One leucine stood out in the binding site of this target, an ArsR/SmtB family transcription factor from Brucella: it met the binder through its backbone, hydrogen-bonding to a tyrosine. Around that bond, the 80-residue minibinder laid four strands and a helix against a mostly helical surface. Nothing was measured; all structures and outcomes were computed predictions.

Target sequence: MKHYVPNRPIINELSQKLNALANPNRLSIIAHLNNGEMTVGTLADAVGLGQSALSQHLLKMKIIGLVQARKKGQLRFYSLTDELSNSLIGSAVVSELKRRHTIR

Starting binder: DRYIRFTVRIDDDTRIRYRFYITRNGDGTYRLRIYVTITTGDTTTTRGVSYTITGEEADEFFDFVLDIAEDNDDDFEVVD

A model of the two together, with the target as the first chain:
Amino acid sequence: MKHYVPNRPIINELSQKLNALANPNRLSIIAHLNNGEMTVGTLADAVGLGQSALSQHLLKMKIIGLVQARKKGQLRFYSLTDELSNSLIGSAVVSELKRRHTIR
Amino acid sequence: DRYIRFTVRIDDDTRIRYRFYITRNGDGTYRLRIYVTITTGDTTTTRGVSYTITGEEADEFFDFVLDIAEDNDDDFEVVD
Repeated sequence: MKHYVPNRPIINELSQKLNALANPNRLSIIAHLNNGEMTVGTLADAVGLGQSALSQHLLKMKIIGLVQARKKGQLRFYSLTDELSNSLIGSAVVSELKRRHTIR
Repeated sequence: DRYIRFTVRIDDDTRIRYRFYITRNGDGTYRLRIYVTITTGDTTTTRGVSYTITGEEADEFFDFVLDIAEDNDDDFEVVD
């Protein structure tokens, strides 16, 4: 079996994670969400983005499983999933960012 | 041997440097080594991972990472 991009999990997984982890805005989102879940409004202020631009980043990250959302009333809270911790390149980035900011 | 390095800045104090090495093994496969270096202020820490991949995977991944580096770092480095 060799002509199936979905069946090359190591390169496909690395590419998806690198695409997410090479963007400064998405790295900033990850750094803030390491401290716990945040609403879209609070996160937009923290990373210095408009809410529309933040939502586009969060959608991309949600599609590949990096973040999850929960609703409470009309508020939407985002948090990191375990997907970054379970990936080799993602765990390296998250672990190091967390080490430097664990004194929350 | 092939190499790409690029840096992504999160803020004035923190940056992440990615380095990718692709070298040919004696059996015709390739070794992909990835180093992630995070610098905050004066403190620098590096973690590395490696994989054995095919030549087709190496070519595909190298081209992909080059595109990412070009998009995110005006000073990226490539050796082909």

### Candidate 1: F6R+R9G

Put simply, F6R+R9G made the binder stick less tightly than the starting design in the prediction. Binder Phe6 had rested on target Ala22, while binder Arg9 only grazed target Pro24. The variant could not be placed reliably, and neither substitution could be blamed alone.

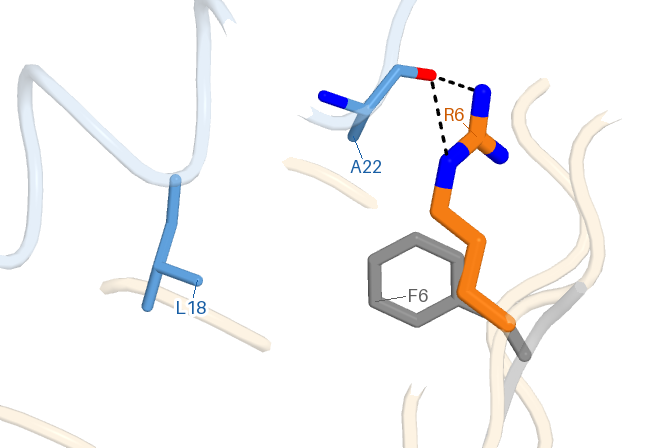
F6R near target Leu18 and Ala22, with the old side chain gray, the new one orange and target residues blue. Here and below, any dashes link polar atoms that lie close in one sampled model; a bond that most other predictions lack is treated as absent in the text.

### Candidate 2: Y18F

Due to Y18F, the predicted interaction was undermined. Binder Tyr18 had touched target Leu18 and Ile89 and made that backbone hydrogen bond, to Leu21. Phenylalanine lacks the necessary hydroxyl, which may have mattered in this starting interface, although no dependable pose emerged to confirm it.

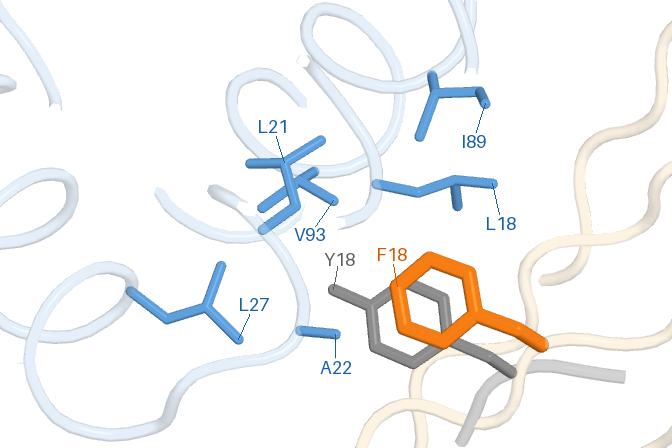
Y18F among target Leu18, Leu21 and Ile89.

### Candidate 3: F6Q+L32I+Y51F+E56M

For the F6Q+L32I+Y51F+E56M variant, predicted binding deteriorated sharply, leaving the pose uncertain. Binder Tyr51 had covered target Ile10, Leu14 and Leu88, while binder Leu32 hardly reached Leu14. Removing the binder's Glu56 salt bridge to target Arg8, or its Phe6 ring from target Ala22, could have contributed.

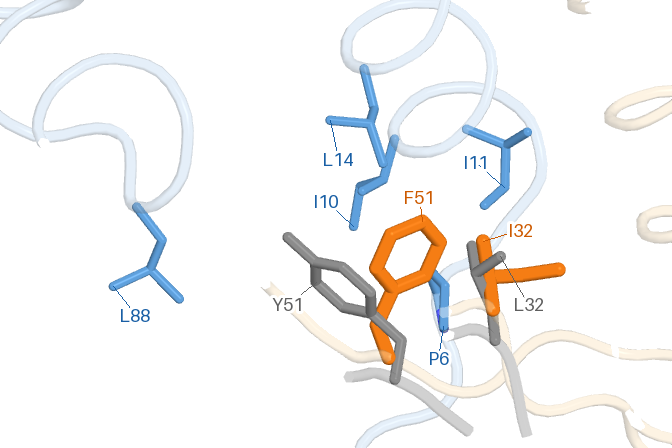
Y51F and L32I near target Ile10, Leu14 and Leu88.

### Candidate 4: V8D

V8D made the modelled binder stick far less tightly. Binder Val8 had nestled against target Ala22, Pro24 and Leu27. No convincing pose was found, but a carboxylate there would presumably shed water without gaining a charged partner.

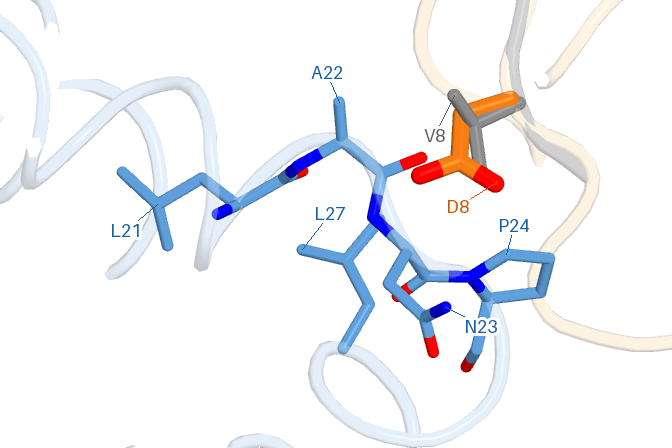
V8D, laid onto the earlier pose, beside target Ala22, Pro24 and Leu27.

### Candidate 5: I38V+Y51M

Due to I38V+Y51M, the computed interaction was reinforced, and this became the current lead. Binder Val38 kept its contact with target Glu96 and its backbone hydrogen bond to Arg100, but stopped packing against that arginine. Binder Met51 retained only target Leu14 of the tyrosine's three partners. Elsewhere, binder Ile10 reached target Leu97. These contacts did not clearly explain the gain.

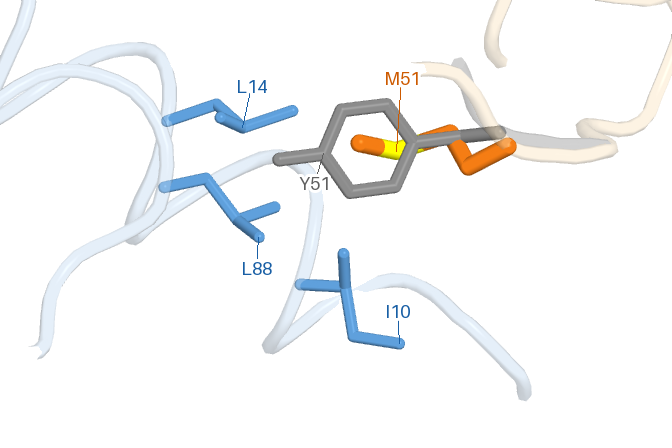
Y51M beside target Ile10, Leu14 and Leu88.

### Candidate 6: I16V

For the I16V variant, predicted binding improved, and the substitution was kept. On the binder's second strand, Val16 still met target Leu27 but no longer Leu97, while binder Val36 gained target Val93. Trimming one carbon may have let the sheet settle more comfortably.

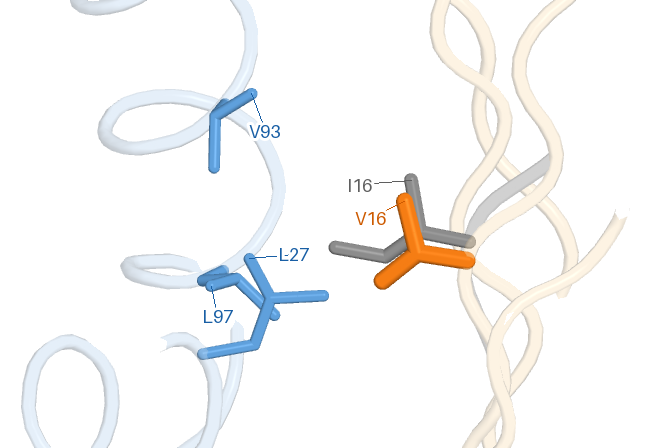
I16V near target Leu27, Val93 and Leu97.

### Candidate 7: T14F+T45S

In short, T14F+T45S tightened predicted binding, giving a new lead. Binder Thr14 had lacked a steady partner, whereas the larger, nonpolar Phe14 reached target Ala31. Binder Ser45 preserved threonine's hydroxyl and the hydrogen bond to target Glu96. The pose also shifted, bringing binder Tyr18 onto target Ala22 and binder Ile34 onto target Leu88, so the benefit may have been distributed.

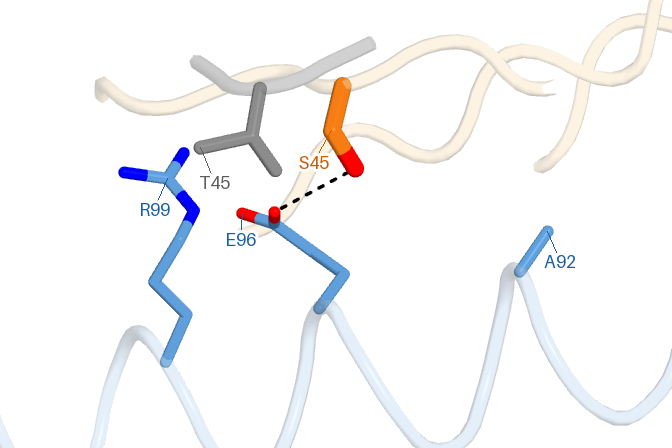
T45S near target Ala92, Glu96 and Arg99.

### Candidate 8: Y18F+T40L

With Y18F+T40L, the modelled interaction was essentially undisturbed, and the current lead stayed. Binder Phe18 lost the bond to target Leu21 and the contact with Ala22. Binder Leu40 traded threonine's hydrogen bond to target Glu96 for packing against Leu97. Since Y18F alone had hurt earlier, either leucine compensated or this remodelled interface depended less on the hydroxyl.

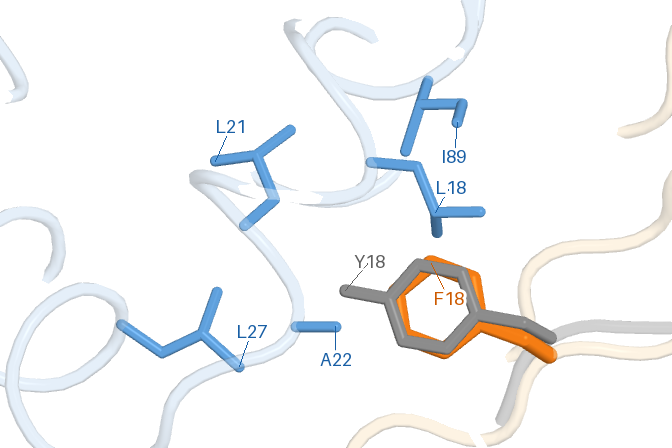
Y18F beside target Leu18, Leu21, Ala22 and Ile89.

### Candidate 9: V16L+F64I

For the V16L+F64I variant, binding was expected to deteriorate. Binder Leu16 added target Val93 to its Leu27 contact, and binder Ile64 still met target Ser15. However, the pose moved, and binder Ile34 and Val36 both left target Leu88. Extra bulk at position 16 might have displaced the sheet, consistent with I16V, but the lost ring at 64 was also a suspect.

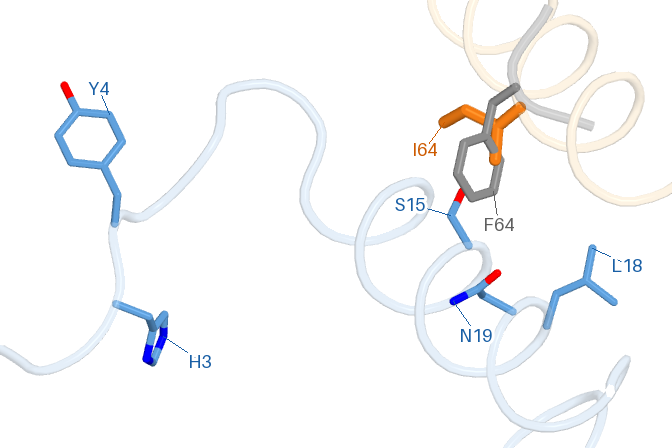
F64I near target Ser15, Leu18 and Asn19.

### Candidate 10: I10V+T40L+R47K+M51Y

Put simply, I10V+T40L+R47K+M51Y made the modelled binder stick more tightly, and all four were carried forward. Binder Val10 kept target Leu27 and Ser28 but released Pro24. Binder Leu40 reached target Leu97, and the restored Tyr51 lay against target Ile10 and Leu14, which methionine had by then only skimmed. Binder Lys47 stayed on target Ser91 and Ala92 without arginine's hydrogen bond to Ser95. Better nonpolar packing plausibly outweighed the lost polar bonds.

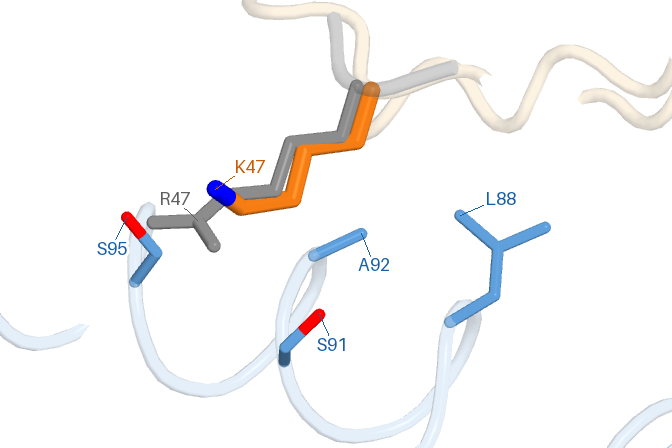
R47K beside target Ser91, Ala92 and Ser95.

### Candidate 11: G48Y+I68Y

Due to G48Y+I68Y, the predicted interaction was weakened. Binder position 48 remained marginal to target Leu88 despite the added ring. On the binder's helix, Ile68 had contacted target Leu18, whereas Tyr68 lay against Asn19 and Ala22, and binder Phe64 lost target Asn19. The tyrosine may have fitted that hydrophobic spot poorly.

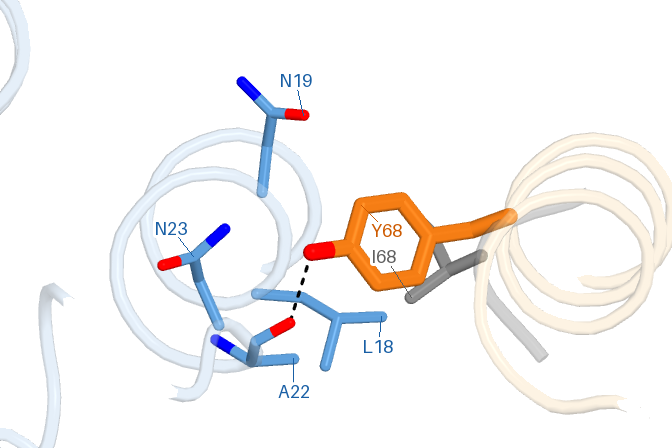
I68Y near target Leu18, Asn19 and Ala22.

### Candidate 12: R9T

For the R9T variant, computed binding persisted about unchanged, so the current lead stood. Both side chains merely brushed target Pro24. Strand residues alternate sides, so binder position 9 probably pointed away from the face used by Val8 and Val10.

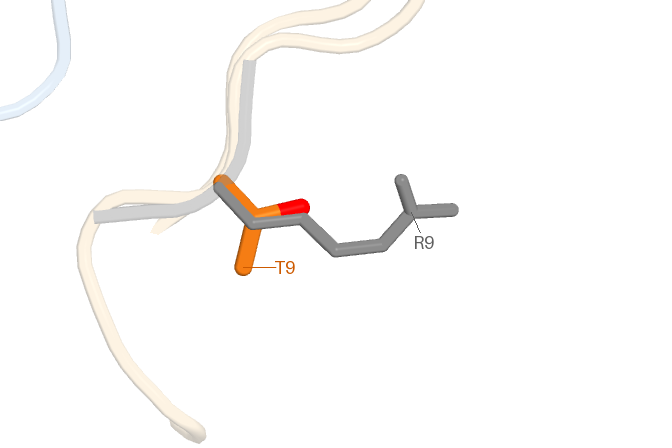
R9T, with no target residue close enough to be drawn.

### Candidate 13: V16A+F20Y+K47V+F61Y

V16A+F20Y+K47V+F61Y left the binder with a much looser predicted grip. Binder Ala16 scarcely reached target Leu27, and binder Val47 kept target Ala92 but lost Ser91. Binder Tyr20 stayed on target Leu18, and Tyr61 on target Ile11 and Leu14, bringing hydroxyls into greasy surroundings. Lost packing and buried polarity were both plausible causes.

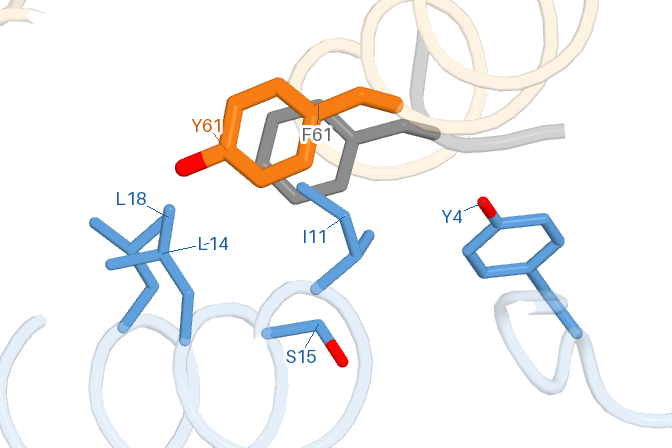
F61Y among target Ile11, Leu14 and Leu18.

### Candidate 14: L32M+F64M+I68S+N72G

Due to L32M+F64M+I68S+N72G, the modelled interaction was undermined. Binder Phe64 had spanned target Ser15, Leu18 and Asn19, but methionine held only Ser15. Binder Gly72 lost asparagine's hydrogen bond to the target's Ala22 backbone. Binder Ser68 still touched target Leu18, and Met32 remained peripheral. Together, the substitutions probably thinned the helix's binding face.

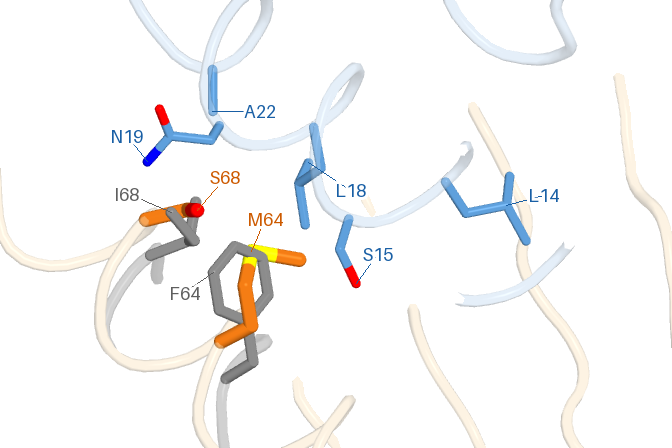
F64M and I68S near target Ser15, Leu18 and Asn19.

### Candidate 15: G26D+I34A

For the G26D+I34A variant, predicted binding held roughly steady, and neither substitution was adopted. Binder loop position 26 had no stable partner before or after. Binder Ala34 largely withdrew from target Leu14 and Leu88, a loss perhaps offset by a new salt bridge from binder Glu57 to target Arg8.

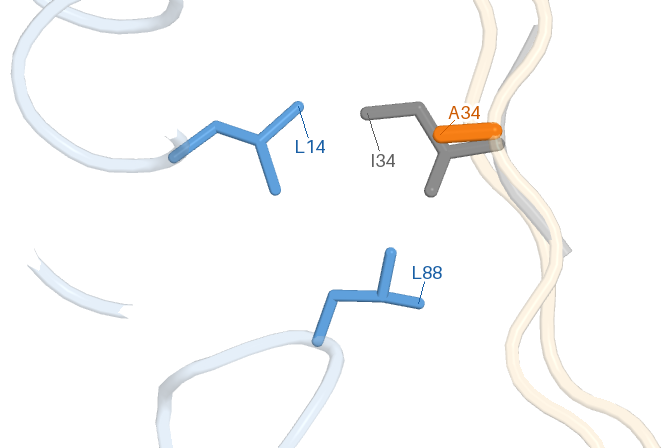
I34A beside target Leu14 and Leu88.

### Candidate 16: D13E+G48S

Put simply, D13E+G48S left the modelled binder sticking much as before, and the current lead was retained. In a binder loop, the longer Glu13 just brushed target Arg100, while binder Ser48, like glycine, hardly met target Leu88.

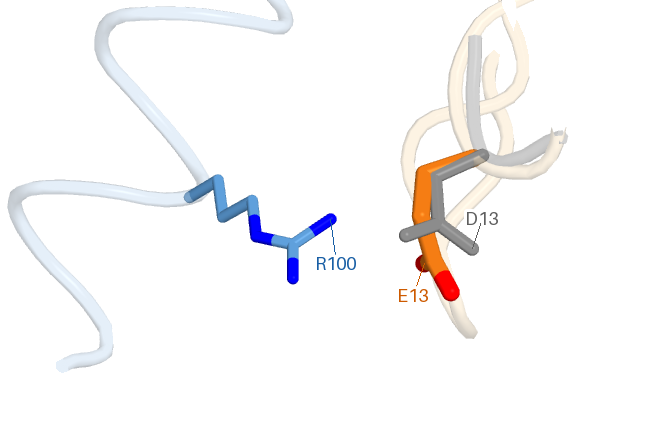
D13E near target Arg100.

### The best design and what the predictions favored

Candidate 10 was the best overall, with far better predicted binding than the start. It carried I10V+T14F+I16V+I38V+T40L+T45S+R47K.

Final binder: DRYIRFTVRVDDDFRVRYRFYITRNGDGTYRLRIYVTVTLGDTTSTKGVSYTITGEEADEFFDFVLDIAEDNDDDFEVVD

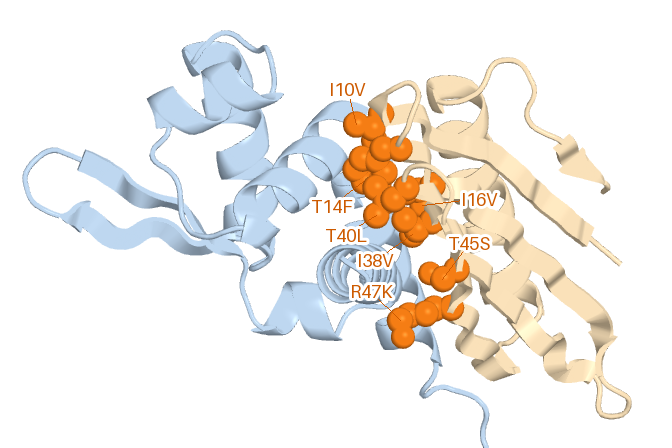
The final complex, with the target pale blue, the binder pale orange and side chains that differ from the start as orange spheres.

The predictions favored a broad, closely fitted hydrophobic face. Target Leu27 was best served by compact valines at binder positions 8, 10 and 16, with Phe14 alongside. The target helix running from Ile10 to Leu18 was covered by binder aromatics Phe20, Tyr51, Phe61 and Phe64, plus aliphatic Ile68. The target stretch from Leu88 to Leu97 took binder Val36, Val38, Leu40 and Val49. The favored design also kept hydrogen bonds from binder Tyr18 and Asn72 to the target backbone, and from Thr43 and Ser45 to target Glu96.

The clearest thing to avoid was a negative charge at binder position 8, and removing the Tyr18 hydroxyl was risky depending on context. With less certainty, because the substitutions came in groups, the predictions also disfavored polar replacements for Phe6, alanine or leucine at 16, added hydroxyls at 20 and 61, and replacing Phe64 or Ile68.